User: Which surface does this minibinder cover on its target, a DUF2249 domain-containing protein from Rhodanobacter?

Target: MSANQTFHDLRAVDAAWPEYDLRQLPCPEPMQRALAVAGALAAGQAVQVLTPQKPLPLLDVLQARGLQTCVSALPDGGVCVLIRCPDHDGPTGA

Starting binder: MSEDKRLLRKYLRVYKLALKYKRKGEDAEKVIKSPEMKRKYRRRVKNLSIKELEENIKEMEEFINN

Structure prediction before any mutation:
Amino acid sequence: MSANQTFHDLRAVDAAWPEYDLRQLPCPEPMQRALAVAGALAAGQAVQVLTPQKPLPLLDVLQARGLQTCVSALPDGGVCVLIRCPDHDGPTGA
Amino acid sequence: MSEDKRLLRKYLRVYKLALKYKRKGEDAEKVIKSPEMKRKYRRRVKNLSIKELEENIKEMEEFINN
């Protein structure tokens, strides 16, 4: 962090969000863990979860909860799903 | 968690219909009665391959049942 690295880190915004690698977990643990960590988000917080492929059912549930999501490809395989609780739309709670 | 499972049970029915009809080379849209579920089908499900449908169905079933 002391380096003059100010540039094009598209994976990370300058927030230290927790990251959970779920790619090695057997079904249904990835969805269970992702929903548990998403349910603990306070307004304005985010987490990142790594899954082996784009997790359509998970994304649909997160959207129904009012959470924001952004999916990006990982260079070593799978995807990163950024999950953010909006500042003003309080989560539905789980 | 129970609200998540209730939502996924609705989606699971749509995914299973999509798989059944895609294996026959047909479009499930006309047998989906709910306008909400028709829109979900068109947006998310209609263009999935058989393999993708099977994977998503397994994921939803395992989550719902465990």

Reply: It covers a largely hydrophobic patch on the target, running from Cys27 and Pro28 in a loop across the helical Met31, Gln32, Leu35, Leu56, Pro57 and Val61, with charged Asp60 and Arg65 alongside. Every structure and change in binding here is predicted, not measured.

User: What happens with Leu7→Phe and Tyr15→Phe in the binder's first helix?

Reply: Predicted binding is much weaker than for the starting design, which remains the baseline. Leu7 rests against target Val61, and the larger Phe7 also reaches Asp60. Position 15 loses its faint contact with target Leu56, while binder Tyr11 gains a hydrogen bond to Asp60. These contacts do not explain so large a drop.

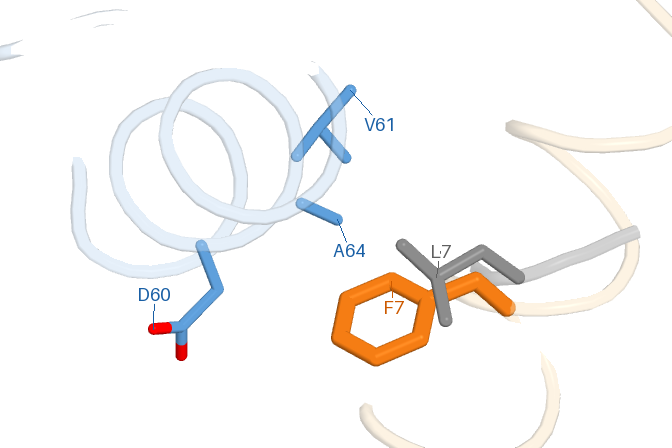
Leu7→Phe beside target Asp60, Val61 and Ala64, with the old side chain gray, the new one orange and target residues blue. The close-ups each come from a single predicted structure, whose polar contacts are dashed; the discussion ignores those that don't recur across predictions.

User: And Tyr15→Lys with Leu48→Phe?

Reply: This step is predicted to impair binding severely. In the baseline, the binder's loop residue Leu48 lies against target Leu56, which Tyr15 grazes. The variant cannot be placed reliably, so its contacts are unknown.

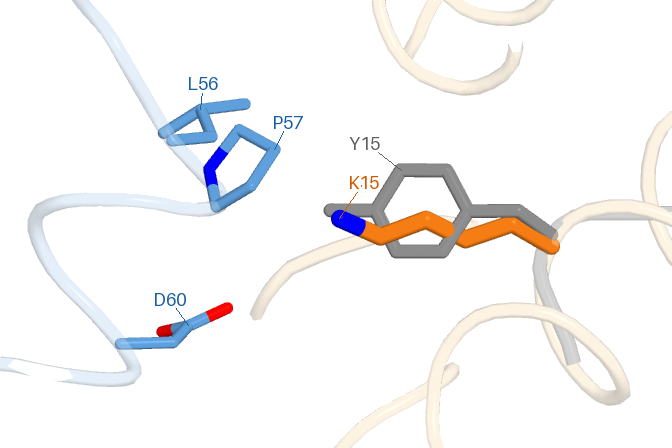
Tyr15→Lys overlaid on the baseline pose, near target Leu56, Pro57 and Asp60.

User: What about Leu8→Trp and Phe63→Ile?

Reply: The variant is a far poorer predicted binder. Leu8 normally meets target Pro57 and Val61, while Phe63, in the third helix, covers target Met31, Gln32 and Leu35. No dependable pose emerges. Tryptophan might crowd one site, or isoleucine underfill the other.

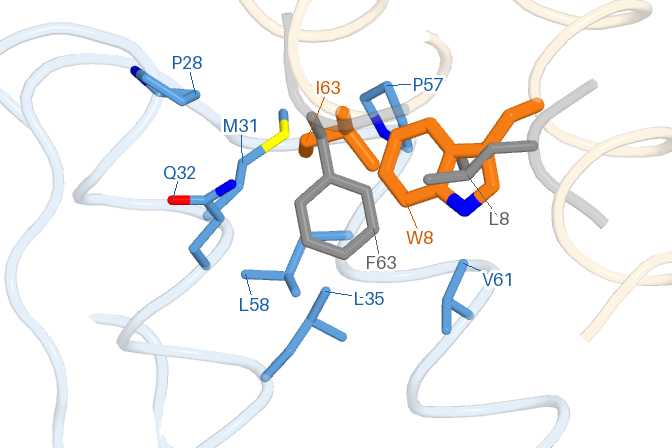
Leu8→Trp and Phe63→Ile among target Met31, Gln32, Leu35, Pro57 and Val61.

User: How do Leu48→Asp and Glu59→Arg fare?

Reply: They underperform badly in silico. Asp48 only brushes target Leu56, plausibly because a short, charged side chain cannot replace leucine's hydrophobic contact. In the third helix, position 59 leaves target Cys27 and Met31 for Gln53, and binder Glu62 loses target Pro28.

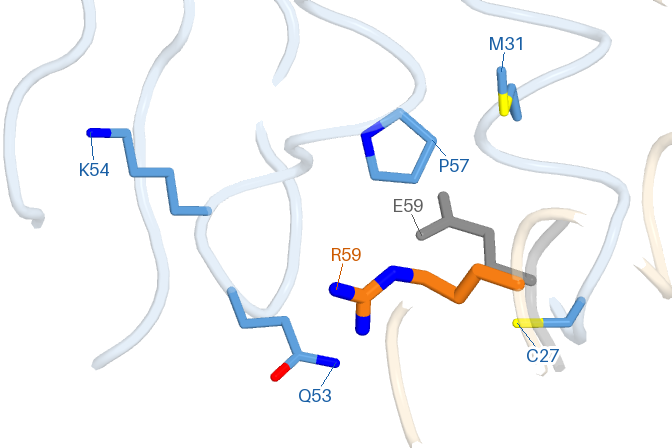
Glu59→Arg with target Cys27, Met31 and Gln53.

User: What do Ala28→Pro and Glu62→Leu do?

Reply: They are predicted to improve binding, and both enter the baseline. Leu62 contacts target Cys27 and Pro28 as glutamate does, but a nonpolar side chain probably suits that nonpolar loop better. The binder's own position 28 has no lasting target contact before or after, though proline could stiffen its loop. Neither mutation can be credited alone.

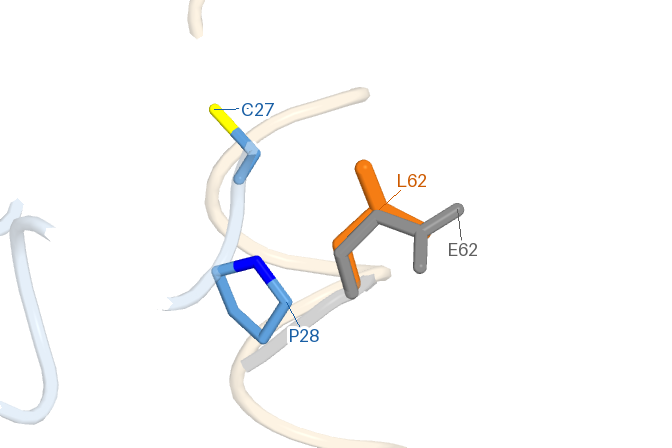
Glu62→Leu beside target Cys27 and Pro28.

User: From there, what about Glu59→Tyr and Met60→Leu?

Reply: Predicted binding is far weaker. In the baseline, binder Glu59 touches target Met31 and Pro57, and binder Met60 also meets Pro57. A bulky ring or a branched leucine may fit less easily than these flexible side chains, but the variant's placement is too uncertain to tell.

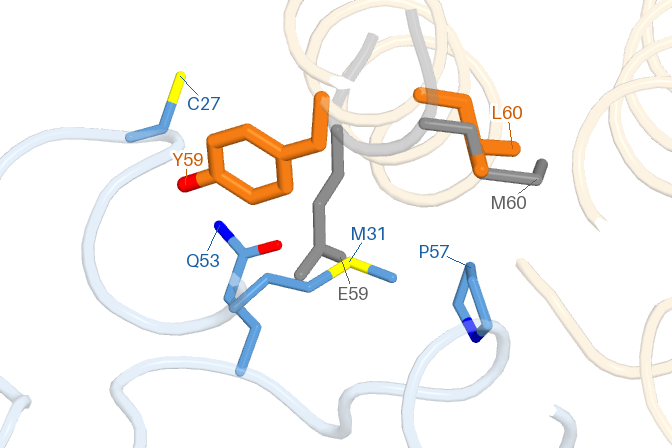
Glu59→Tyr and Met60→Leu near target Met31 and Pro57.

User: And Leu8→Ser with Leu62→Ile?

Reply: The pair is predicted to diminish binding. Small, polar Ser8 only skims target Met31 and Val61, giving up leucine's packing against Pro57 and Val61. Ile62 keeps target Cys27 and Pro28. New hydrogen bonds, from binder Tyr15 to target Asp60 and binder Lys40 to target Gln63, apparently fail to compensate.

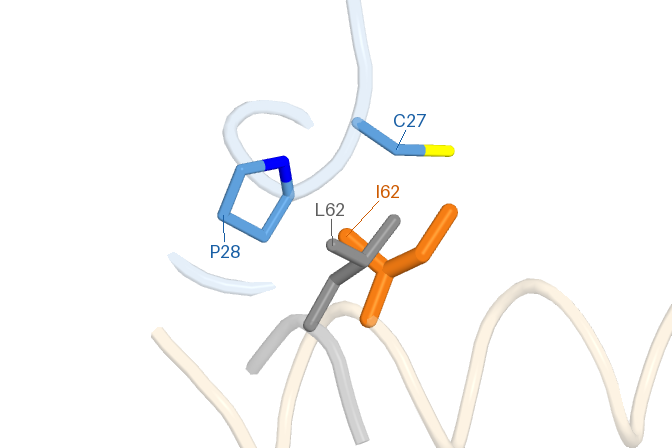
Leu62→Ile next to target Cys27 and Pro28.

User: What comes of Asp4→Asn and Leu7→Phe?

Reply: This is a much poorer predicted binder, with no trustworthy pose. Both original residues contact target Val61, and Asp4 forms a salt bridge with target Arg65. Neutral asparagine cannot keep that charge pairing, although Phe7, also present in an earlier losing pair, may contribute.

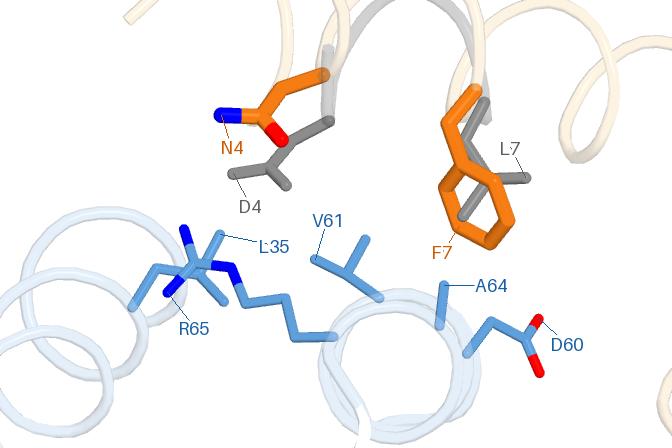
Asp4→Asn and Leu7→Phe overlaid on the baseline pose, near target Val61 and Arg65.

User: How about Asn56→Asp with the reversal Leu62→Glu?

Reply: That is predicted to impair binding greatly. Binder Asn56, in the third helix, only grazes target Leu56 and Pro57, whereas Asp56 sits against Pro57. Glu62 still meets target Cys27 and Pro28. Contact persists, so the likely cost is holding charges against nonpolar surface, away from water.

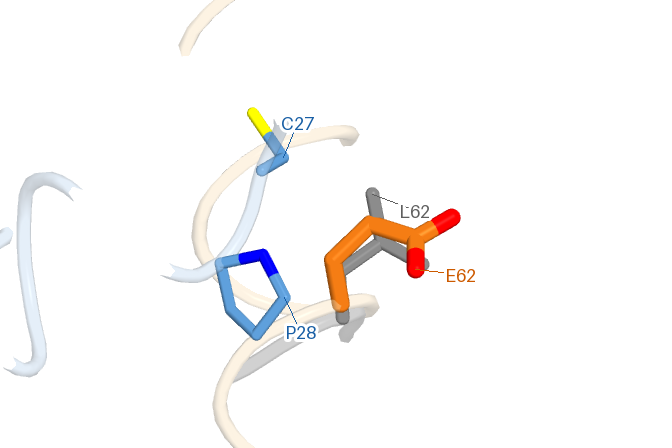
Leu62→Glu beside target Cys27 and Pro28.

User: What about Asp4→Glu and Glu55→Arg?

Reply: They underperform by a wide margin in silico. Glutamate keeps the charge that pairs Asp4 with target Arg65 but lengthens the side chain. Arg55 reverses a charge that scarcely reaches target Gln53. Without a reliable pose, the cause stays open.

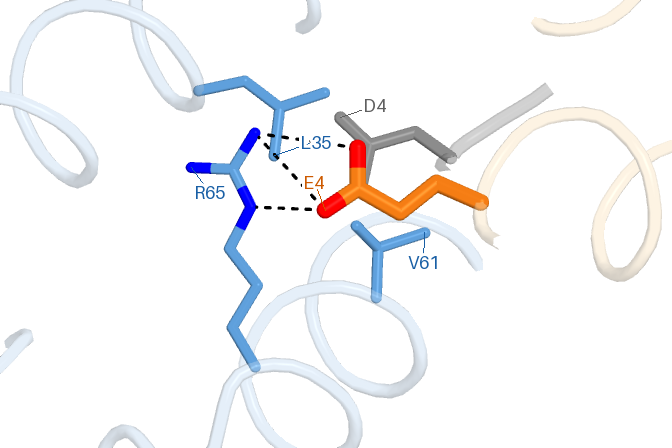
Asp4→Glu near target Leu35, Val61 and Arg65.

User: And Leu7→Ile with Phe63→His?

Reply: Predicted binding is weaker. Ile7 keeps target Val61 and adds Asp60, but the more polar His63 holds only target Leu35, losing Met31 and Gln32. The binder shifts: its Tyr11 gains contacts, while its Lys40 and Arg44, in the second helix, lose their salt bridges to target Asp60. Either set of losses could matter.

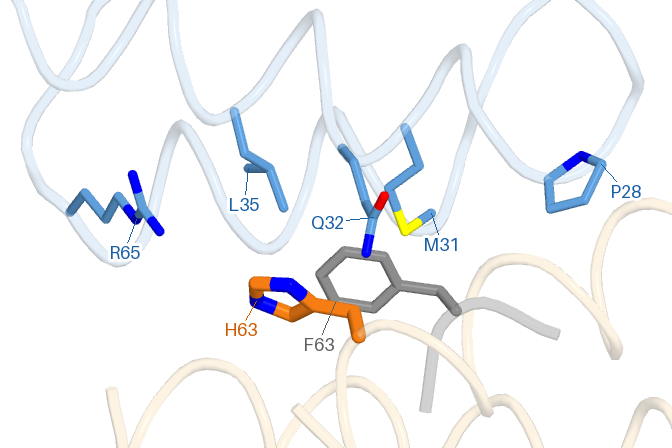
Phe63→His among target Met31, Gln32 and Leu35.

User: What is the result of Leu48→Phe and Leu62→Ile?

Reply: This step is predicted to diminish binding sharply. Phe48 keeps target Leu56 and adds Lys54, Ile62 stays on target Cys27 and Pro28, and binder Glu59 loses target Met31. Such modest changes leave the size of the drop unexplained.

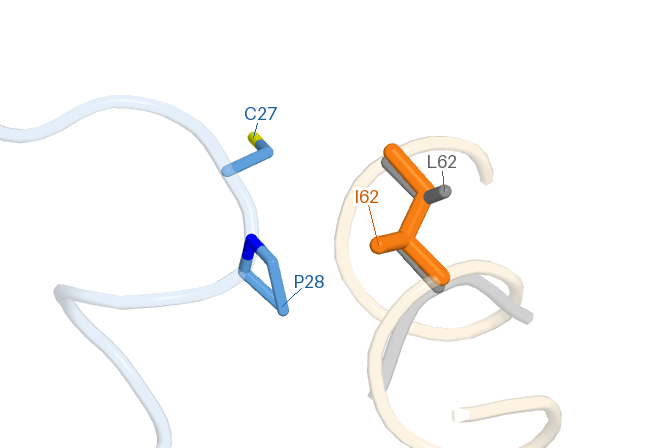
Leu62→Ile with target Cys27 and Pro28.

User: How do Tyr41→Phe and Asn56→Ile fare?

Reply: They are predicted to boost binding greatly, and both join the baseline. Ile56 settles against target Pro57, which asparagine hardly reaches. Aspartate also reaches it in a losing variant, suggesting that nonpolar character matters more than contact alone. Binder Arg44 trades a hydrogen bond to target Gln63 for packing against Leu56. Position 41, in the second helix, makes no consistent target contact either way, but could contribute indirectly.

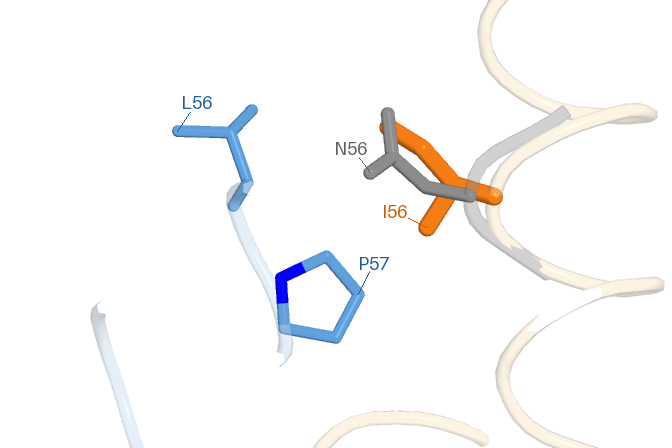
Asn56→Ile beside target Leu56 and Pro57.

User: On that baseline, what about Glu55→Asp and Phe63→Leu?

Reply: The result is a far poorer predicted binder. Asp55 loses a marginal contact with target Gln53, and Leu63 retains target Met31 but not Gln32 or Leu35. Binder Leu8 also loses target Pro57. Hydrophobicity at position 63 may be insufficient without phenylalanine's broad ring.

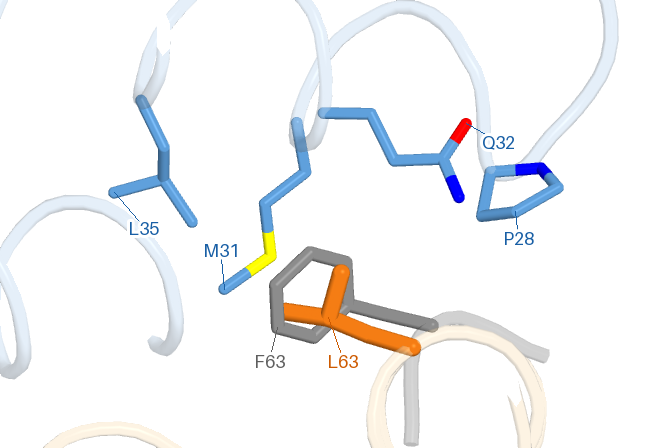
Phe63→Leu near target Met31, Gln32 and Leu35.

User: And Arg44→Tyr with Leu62→Ile?

Reply: Predicted binding is much weaker. Tyr44 keeps target Leu56 and hydrogen-bonds to Lys54, but forfeits the salt bridge to Asp60. Ile62 keeps only target Pro28. The pose moves, pulling binder Leu48, Ile56 and Phe63 off target Leu56, Pro57 and Met31, respectively. Arginine may therefore help hold the binder in register.

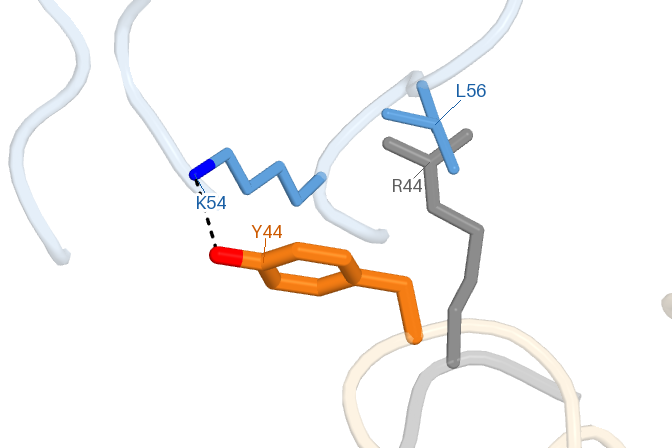
Arg44→Tyr near target Lys54 and Leu56, with the baseline binder overlaid on the new pose.

User: What do Leu48→Arg and Glu59→Arg do?

Reply: They underperform heavily in silico, and no pose is convincing. Long, positive side chains replace residues that meet target Leu56, Cys27 and Met31, and probably suit those nonpolar partners poorly.

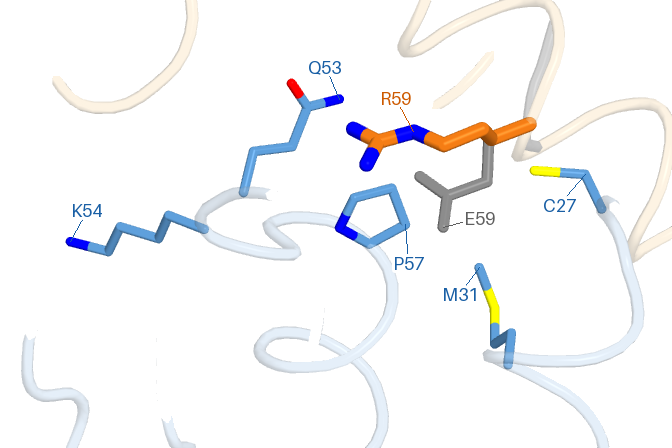
Glu59→Arg overlaid on the baseline pose, near target Cys27, Met31 and Gln53.

User: How about Asp4→Glu and Glu59→Phe?

Reply: This pair is predicted to impair binding severely. It alters both the salt-bridge partner of target Arg65 and a residue lying against target Cys27 and Met31. The variant's position is uncertain, so contacts cannot assign the blame.

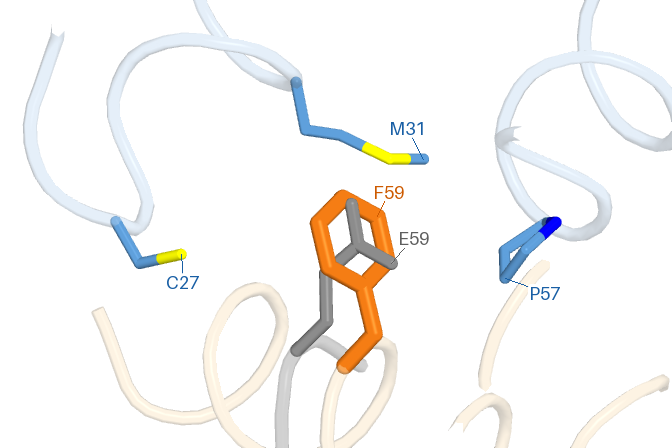
Glu59→Phe with target Cys27, Met31 and Pro57.

User: And Glu59→Asp with Asn66→Ala?

Reply: Predicted binding is essentially unchanged, and the baseline stays. The shorter Asp59 keeps its charge and target Cys27 but loses Met31, while binder Leu62 loses target Pro28. The binder's terminal position 66 only skims target Pro28 and Gln32 either way. Acidity at position 59 may matter more than reach, though no salt bridge explains why.

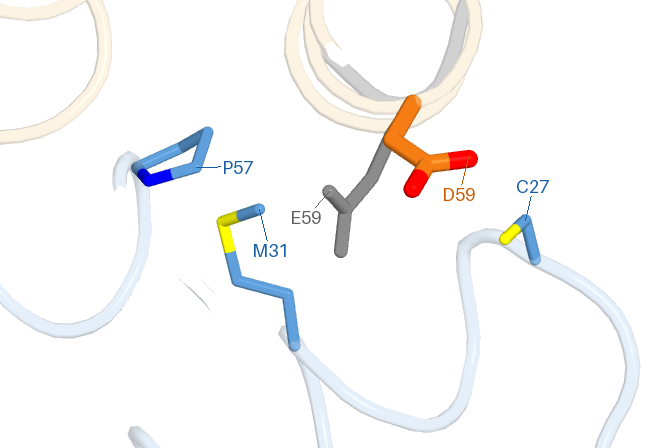
Glu59→Asp near target Cys27, Met31 and Pro57.

User: Which design comes out best overall?

Reply: The one carrying Ala28→Pro, Tyr41→Phe, Asn56→Ile and Glu62→Leu. It is a far better predicted binder than the start, with a confidently modelled interface.

Final binder: MSEDKRLLRKYLRVYKLALKYKRKGEDPEKVIKSPEMKRKFRRRVKNLSIKELEEIIKEMELFINN

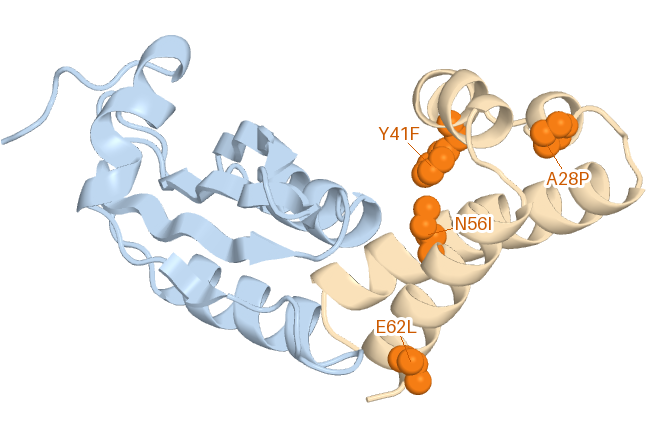
The final complex, with the target pale blue, the binder pale orange and the mutated side chains as orange spheres.

User: What does this target want from a binder?

Reply: The predictions favor hydrophobic coverage flanked by salt bridges, though paired mutations make each preference an inference. Binder Leu7 and Leu8 cover target Val61; binder Leu8, Ile56 and Met60 surround target Pro57; and binder Leu48 meets target Leu56. Binder Leu62 suits target Cys27 and Pro28, while the ring of Phe63 spans target Met31, Gln32 and Leu35.

Among polar residues, they favor binder Asp4 opposite target Arg65, binder Lys40 and Arg44 paired with target Asp60 with Tyr11 packed alongside, and an acidic residue at binder position 59. They argue against charges at binder positions 48, 56 and 62, smaller side chains at 63, and losing the salt bridges. Extra bulk is no shortcut: every variant adding an aromatic ring at binder position 7, 8, 44, 48 or 59 has much weaker predicted binding.